Interface changes in a minibinder against a phage head-tail adaptor

The starting design is a 92-residue minibinder that lays its third strand along an exposed strand of a phage head-tail adaptor from Paracoccaceae. Nothing here has been measured at the bench: all structures and all effects on binding are computed.

Target sequence: MIKADFYKPTITKGDYQEDILSWAHQFSSGVKTKTVTFKDILAAQQSVSDVSLLVYCRKNPNTMAIESNWQVELAGDRYEVNGIDANPSNRAEIILYCERVTP

Starting binder sequence: SSALDKAVRKLLKKYGVSEKEIKEVIKEIKKFIKTGKVKKSFKEKLKRLLLKNAKNVIIKFKKEEKKDEITRKLYIFVDKDILYIRRRIPKN

Structure prediction before any mutation:
Amino acid sequence: MIKADFYKPTITKGDYQEDILSWAHQFSSGVKTKTVTFKDILAAQQSVSDVSLLVYCRKNPNTMAIESNWQVELAGDRYEVNGIDANPSNRAEIILYCERVTP
Amino acid sequence: SSALDKAVRKLLKKYGVSEKEIKEVIKEIKKFIKTGKVKKSFKEKLKRLLLKNAKNVIIKFKKEEKKDEITRKLYIFVDKDILYIRRRIPKN
Repeated sequence: MIKADFYKPTITKGDYQEDILSWAHQFSSGVKTKTVTFKDILAAQQSVSDVSLLVYCRKNPNTMAIESNWQVELAGDRYEVNGIDANPSNRAEIILYCERVTP
Repeated sequence: SSALDKAVRKLLKKYGVSEKEIKEVIKEIKKFIKTGKVKKSFKEKLKRLLLKNAKNVIIKFKKEEKKDEITRKLYIFVDKDILYIRRRIPKN
């Protein structure tokens, strides 16, 4: 189990129709992770994927609020949630499909 | 005040930047969003202002030009806070 910090985006528009995004910390949770490899992408028959990390978290009111474009920080790295599987084979868990955010 | 002004002011106030400096920072950010231009010294100046109370600061200005659009991006990472501003400008 690794400590993960979850961040919710606020998205607004400015006077030039620019997107203004900020991420605010919501909660921390223990998670399990799996690094996605090129072999995993091929096995899933994906033509292109930016997903580099799967994050497994317990289903609860906090983790059920997670949506696409939320960010998670774990092990010194920051990731953006691209997809969510809320009904995996282990129904007590949620799987987050995450892409690394590089500054 | 605009949403850009509010977001920048909120972040900079959290890290103790004076209102005078905040106004200057907002002006330069607006110039970048409007024109794609920013003073070469601005990145280091903003970094210095934030580092007075922050431990880690990363600031990136990116411009992407595609056949049908121009995108201007500004990322401000201050410790665990992130402000991201992106403008997409269609070409004709």

Binder Y84 and R86 form backbone hydrogen bonds with target L21 and D19, while binder I85 rests against target E18 and I20. At one end of this pairing, binder I33, K34 and R87 gather around target Y16. At the other, binder I82 meets target W23 and R78, and binder I58, K60 and F77 contact the target's C-terminal P103. Each mutant is made from and compared with the parent, the best binder so far.

The F77->W mutant scores far above the starting design. In binder strand 2, the phenylalanine contacts only target P103, whereas the tryptophan also reaches target R78. The larger ring probably helps by spanning a proline and an arginine, both good partners for an aromatic face. Binder Y75 also gains contact with target P103, although binder K60 loses its hydrogen bond there. This mutant becomes the parent.

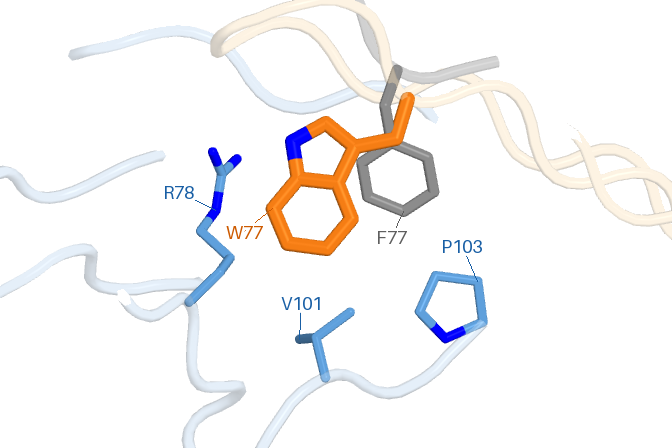
F77->W beside target R78, V101 and P103, with the old side chain in gray, the new one in orange and target residues in blue. Only one of the repeated predictions is pictured each time, with dashes for its possible hydrogen bonds; the text goes by what most predictions agree on, which may be fewer bonds.

Combining Y84->M with I85->E gives a large predicted loss. In the parent, these strand 3 residues cover target L21 and W23 and target E18 and I20, respectively; the mutant cannot be placed reliably on the target. Removing an aromatic ring and bringing a carboxylate near target E18 could both contribute. Neither change is kept.

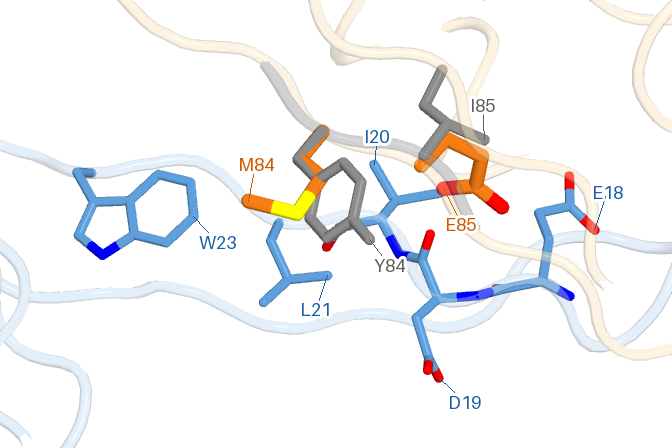
Y84->M and I85->E superimposed on the parent's pose, with target E18, D19, I20, L21 and W23.

For Y75->S with I85->T, the predicted effect is strongly negative, and the parent stands. The serine in strand 2 gives up the tyrosine's contacts with target V101 and P103. The threonine retains target I20 and hydrogen-bonds to the backbone of target D19, but no longer meets target E18, and binder Y84 parts from target W23. Reduced nonpolar contact is a plausible cause, though it cannot be assigned to one site.

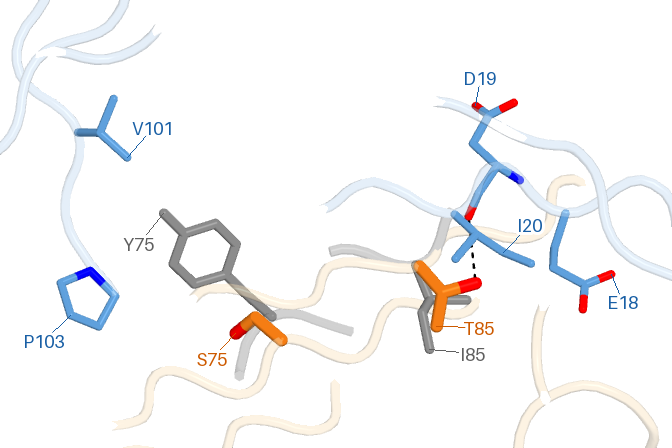
Y75->S and I85->T with target E18, D19, I20, V101 and P103.

K62->E scores about level with the parent and is not adopted. The lysine in strand 1 donates a hydrogen bond to the backbone of target P103, while the glutamate makes no lasting contact. Binder K60 regains its own bond to that proline, which may compensate.

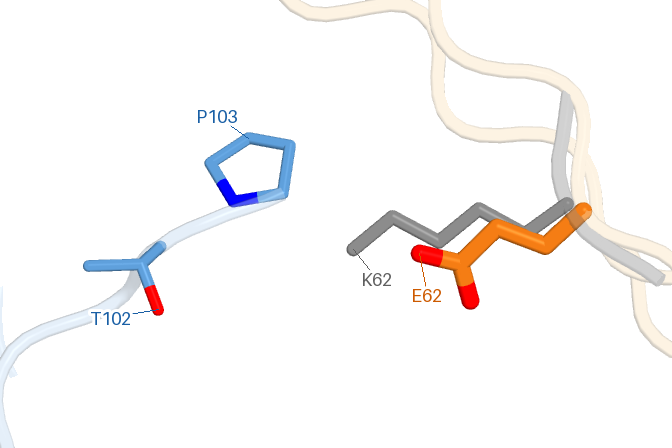
K62->E near target T102 and P103.

The pair K34->M and I85->Y is computed to be highly unfavorable and is dropped. Binder K34, in helix 2, lies against target Y16 in the parent, and binder I85 against target E18 and I20. No dependable arrangement emerges for the mutant complex, so contacts cannot show which change is responsible.

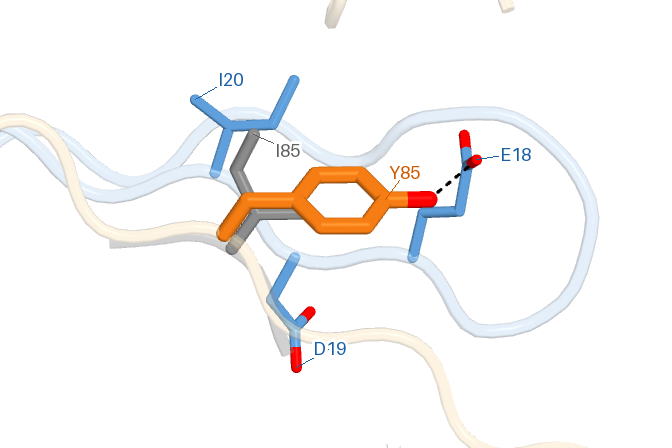
I85->Y with target E18, D19 and I20.

A mutant carrying L4->M and L83->E scores far below the parent. In helix 1, the methionine contacts target I20 where the leucine contacted target E18. In strand 3, binder L83 only grazes target I20 and L21, and its replacement gains a hydrogen bond to target S22. These modest differences do not explain the result, and both changes are discarded.

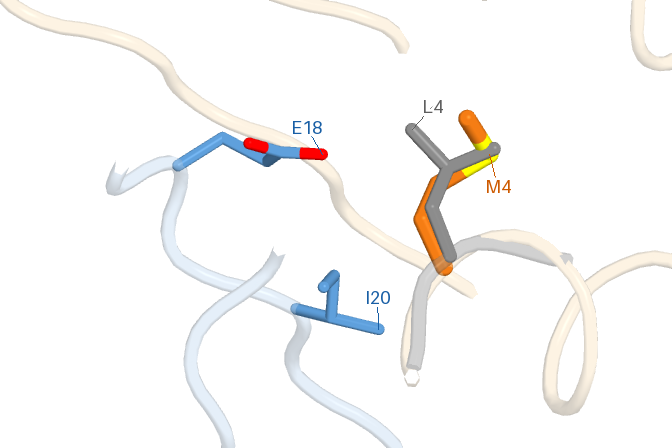
L4->M with target E18 and I20.

Together, K37->E and Y75->W yield a predicted gain. Binder position 37 lies in a loop and has no persistent target contact with either side chain. At binder position 75, tryptophan covers target V101 and P103, as tyrosine did. Its broader ring may fit this nonpolar patch better, but an indirect effect of the charge reversal cannot be excluded. Both changes pass into the new parent.

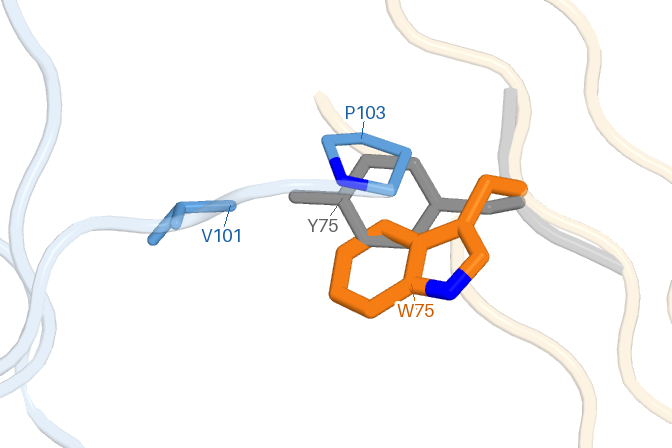
Y75->W with target V101 and P103.

R87->F has a strongly negative predicted effect. The phenylalanine in strand 3 still lies against target Y16 and E18, but cannot make the arginine's hydrogen bond to the backbone of target Y16. Binder L4 and I33 also lose contact with target E18. Although a few contacts form elsewhere, the polar anchor appears to matter more, and arginine is retained.

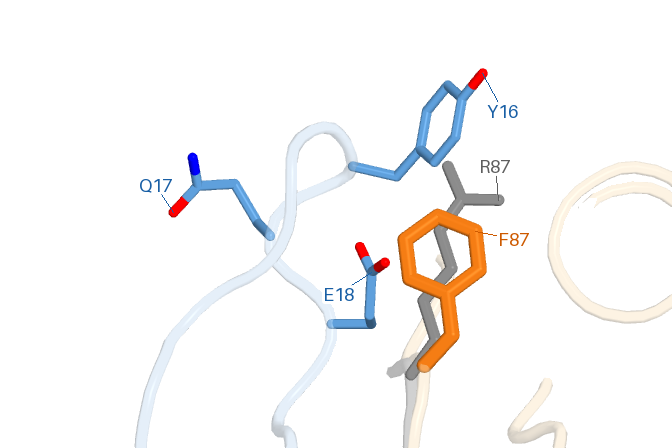
R87->F with target Y16, Q17 and E18.

At the neighboring position, R88->E scores below the parent and is set aside. The arginine makes only marginal contact with target D19, and the glutamate makes no stable contact at all. Repulsion from the acidic target E18 and D19 is a reasonable inference, since charges interact without touching.

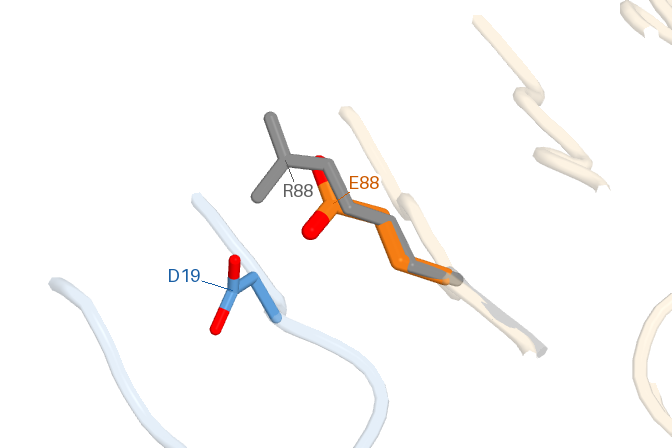
R88->E near target D19.

L83->E alone produces a large predicted loss, leaving the parent in place. The leucine merely brushes target I20, L21 and S22, yet with glutamate the binder has no well-defined position on the target. This change could therefore account for the earlier result with L4->M. A charge may be poorly accommodated beside the paired strands, or may disturb the binder's own packing.

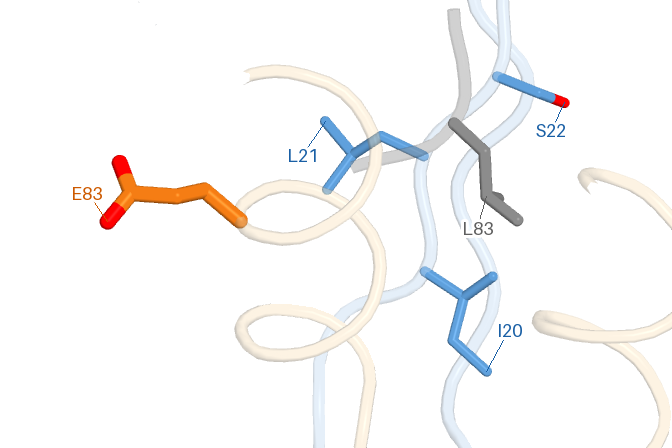
L83->E superimposed on the parent's pose, with target I20, L21 and S22.

I82->P is computed to be very unfavorable and is not carried forward. Proline keeps the isoleucine's contacts with target W23 and R78, and binder W75 even gains one with target W23, so the contacts offer no explanation. Proline lacks an amide hydrogen and restricts the backbone, which may distort binder strand 3.

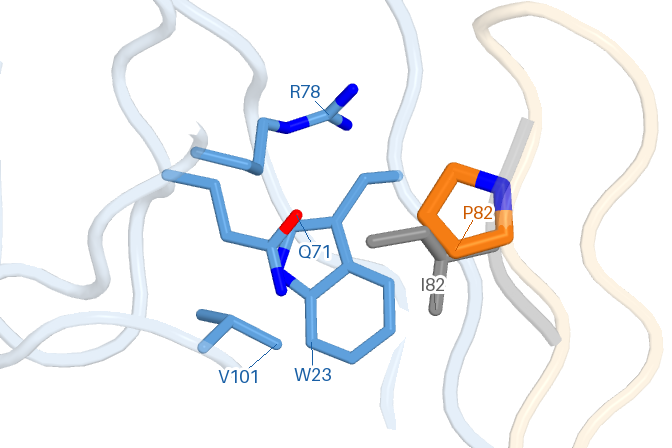
I82->P with target W23, Q71, R78 and V101.

With I33->M and K80->D, the mutant scores far below the parent, which is kept. In a binder loop, K80 forms a salt bridge with target E73 and a backbone hydrogen bond to target R78; aspartate loses both and sets a negative charge beside that glutamate. In helix 2, methionine loses the isoleucine's contact with target Y16 and scarcely reaches target E18. Either the repulsion or the looser packing could be responsible.

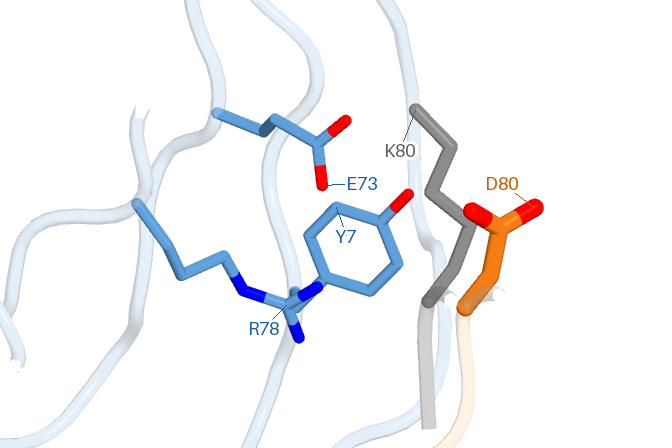
K80->D with target Y7, E73 and R78.

The predicted effect of L83->V is roughly neutral. Valine stays in light contact with target L21 and S22. Elsewhere, binder R88 gains a salt bridge with target D19, while binder I33 loses contact with target Y16. A smaller nonpolar side chain that suits strands seems sufficient here, though the parent keeps its leucine.

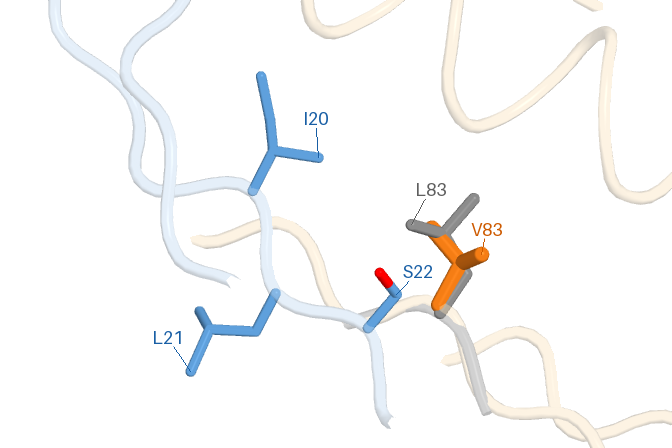
L83->V with target I20, L21 and S22.

K62->R with I85->F brings neither a clear predicted gain nor a loss, so the parent is unchanged. Arginine preserves the lysine's hydrogen bond to the backbone of target P103. Phenylalanine holds on to target I20 but not target E18. A ring can apparently fit at binder position 85, so bulk alone is unlikely to explain the earlier mutant containing I85->Y.

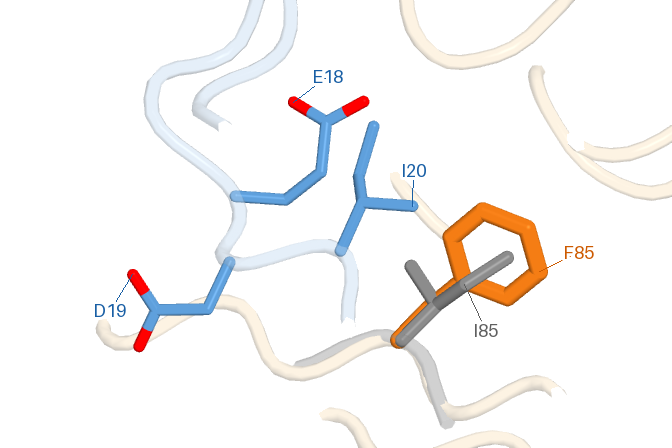
I85->F with target E18, D19 and I20.

A large predicted loss follows from L83->Q, which is rejected. The leucine's light contacts with target I20, L21 and S22 disappear, the binder shifts on the target, and binder W75 separates from target V101. Because glutamine is uncharged and valine is tolerated, polarity in general appears to be the problem at binder position 83.

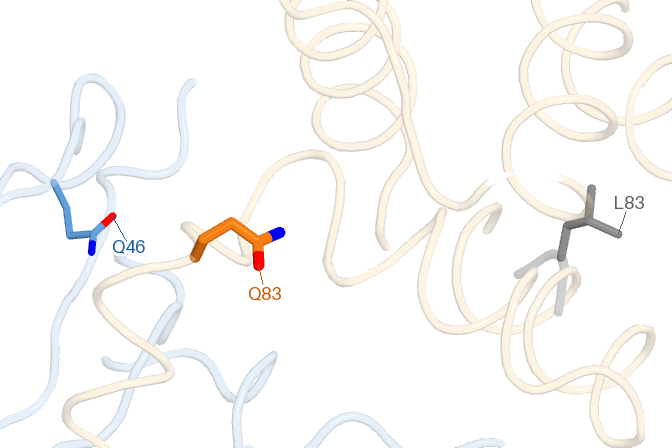
L83->Q with target Q46, the parent binder superimposed on the mutant's pose.

The S2->T and R86->Q mutant scores much like the parent and does not replace it. Near the binder's N-terminus, threonine makes fuller contact with target D15 than serine does. In strand 3, glutamine loses the salt bridge to target D19 but keeps the backbone hydrogen bond. The salt bridge may be dispensable, unless the threonine offsets its loss.

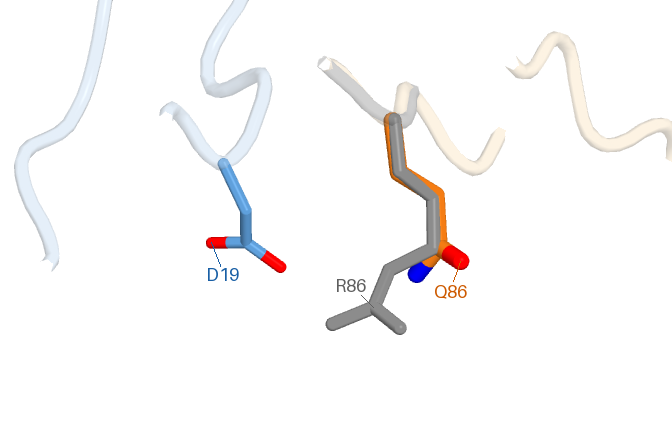
R86->Q with target D19.

S2->H is computed to be about neutral and is not retained. The serine's faint contact with target D15 is gone with histidine, suggesting that this peripheral position contributes little.

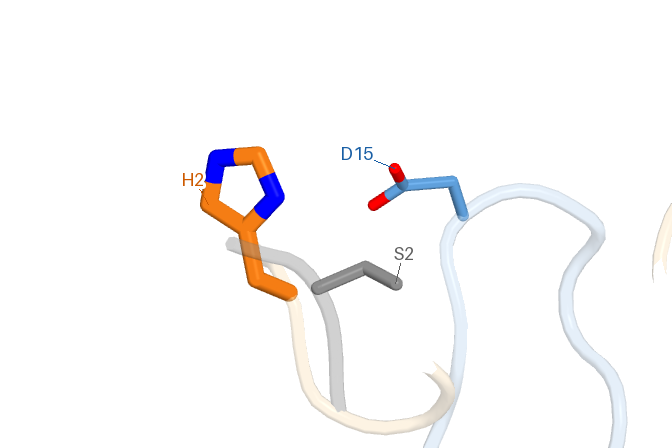
S2->H near target D15.

For I82->V with Y84->V, the predicted effect is sharply negative, and neither change is adopted. Binder V82 still meets target W23 but no longer reaches target R78. Binder V84 keeps the backbone hydrogen bond with target L21 and the contacts with target L21 and W23. The smaller side chains probably cover less of this patch, although their separate effects are unknown.

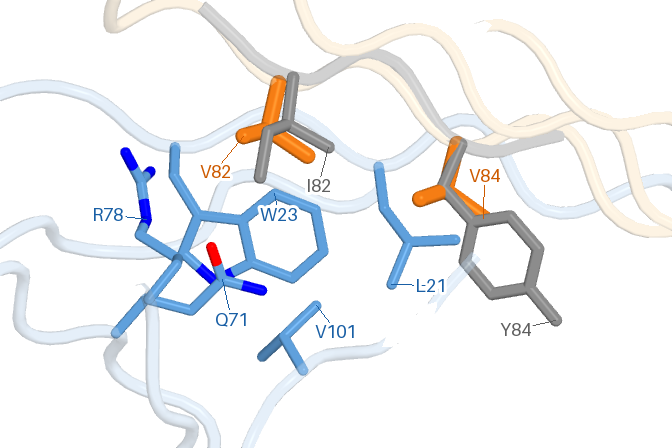
I82->V and Y84->V with target L21, W23, Q71, R78 and V101.

The best design overall carries K37->E, Y75->W and F77->W. It scores far above the starting design, and its interface is predicted with confidence.

Final binder sequence: SSALDKAVRKLLKKYGVSEKEIKEVIKEIKKFIKTGEVKKSFKEKLKRLLLKNAKNVIIKFKKEEKKDEITRKLWIWVDKDILYIRRRIPKN

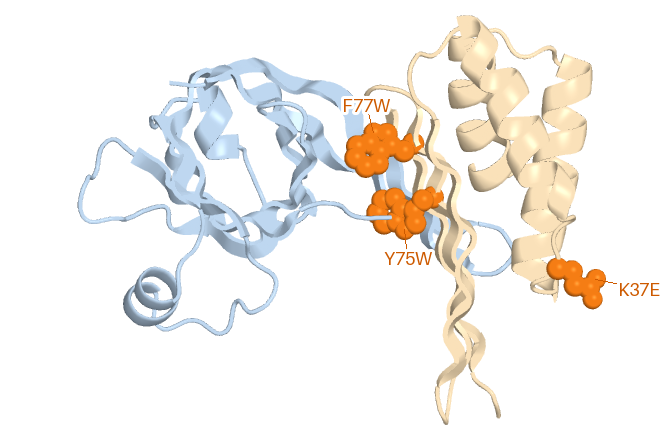
The whole final complex, with the target in pale blue, the binder in pale orange and the side chains from K37->E, Y75->W and F77->W as orange spheres.

Against this target, the predictions favor a binder strand that pairs with the backbone of target D19 and L21, next to large aromatic side chains covering target R78, V101 and P103. Tryptophan at binder position 77 has the clearest support; tryptophan at 75 is favored in combination with K37->E. Along the binder's pairing strand, the preferred pattern is isoleucine at 82, leucine or valine at 83, tyrosine at 84, a nonpolar residue at 85, and arginine at 87 to hydrogen-bond to the backbone of target Y16. Binder K80 opposite target E73 and binder I33 against target Y16 also appear worth keeping, although the evidence for them, as for binder positions 84 and 85, comes from paired changes.

Binder positions 2 and 62, and probably the side chain at 86, allow more freedom. The predictions disfavor proline at binder position 82, polar residues at 83 despite its slight contact with the target, and acidic residues near target E18, D19 or E73. They also weigh against shrinking the side chains that cover target W23, V101 and P103.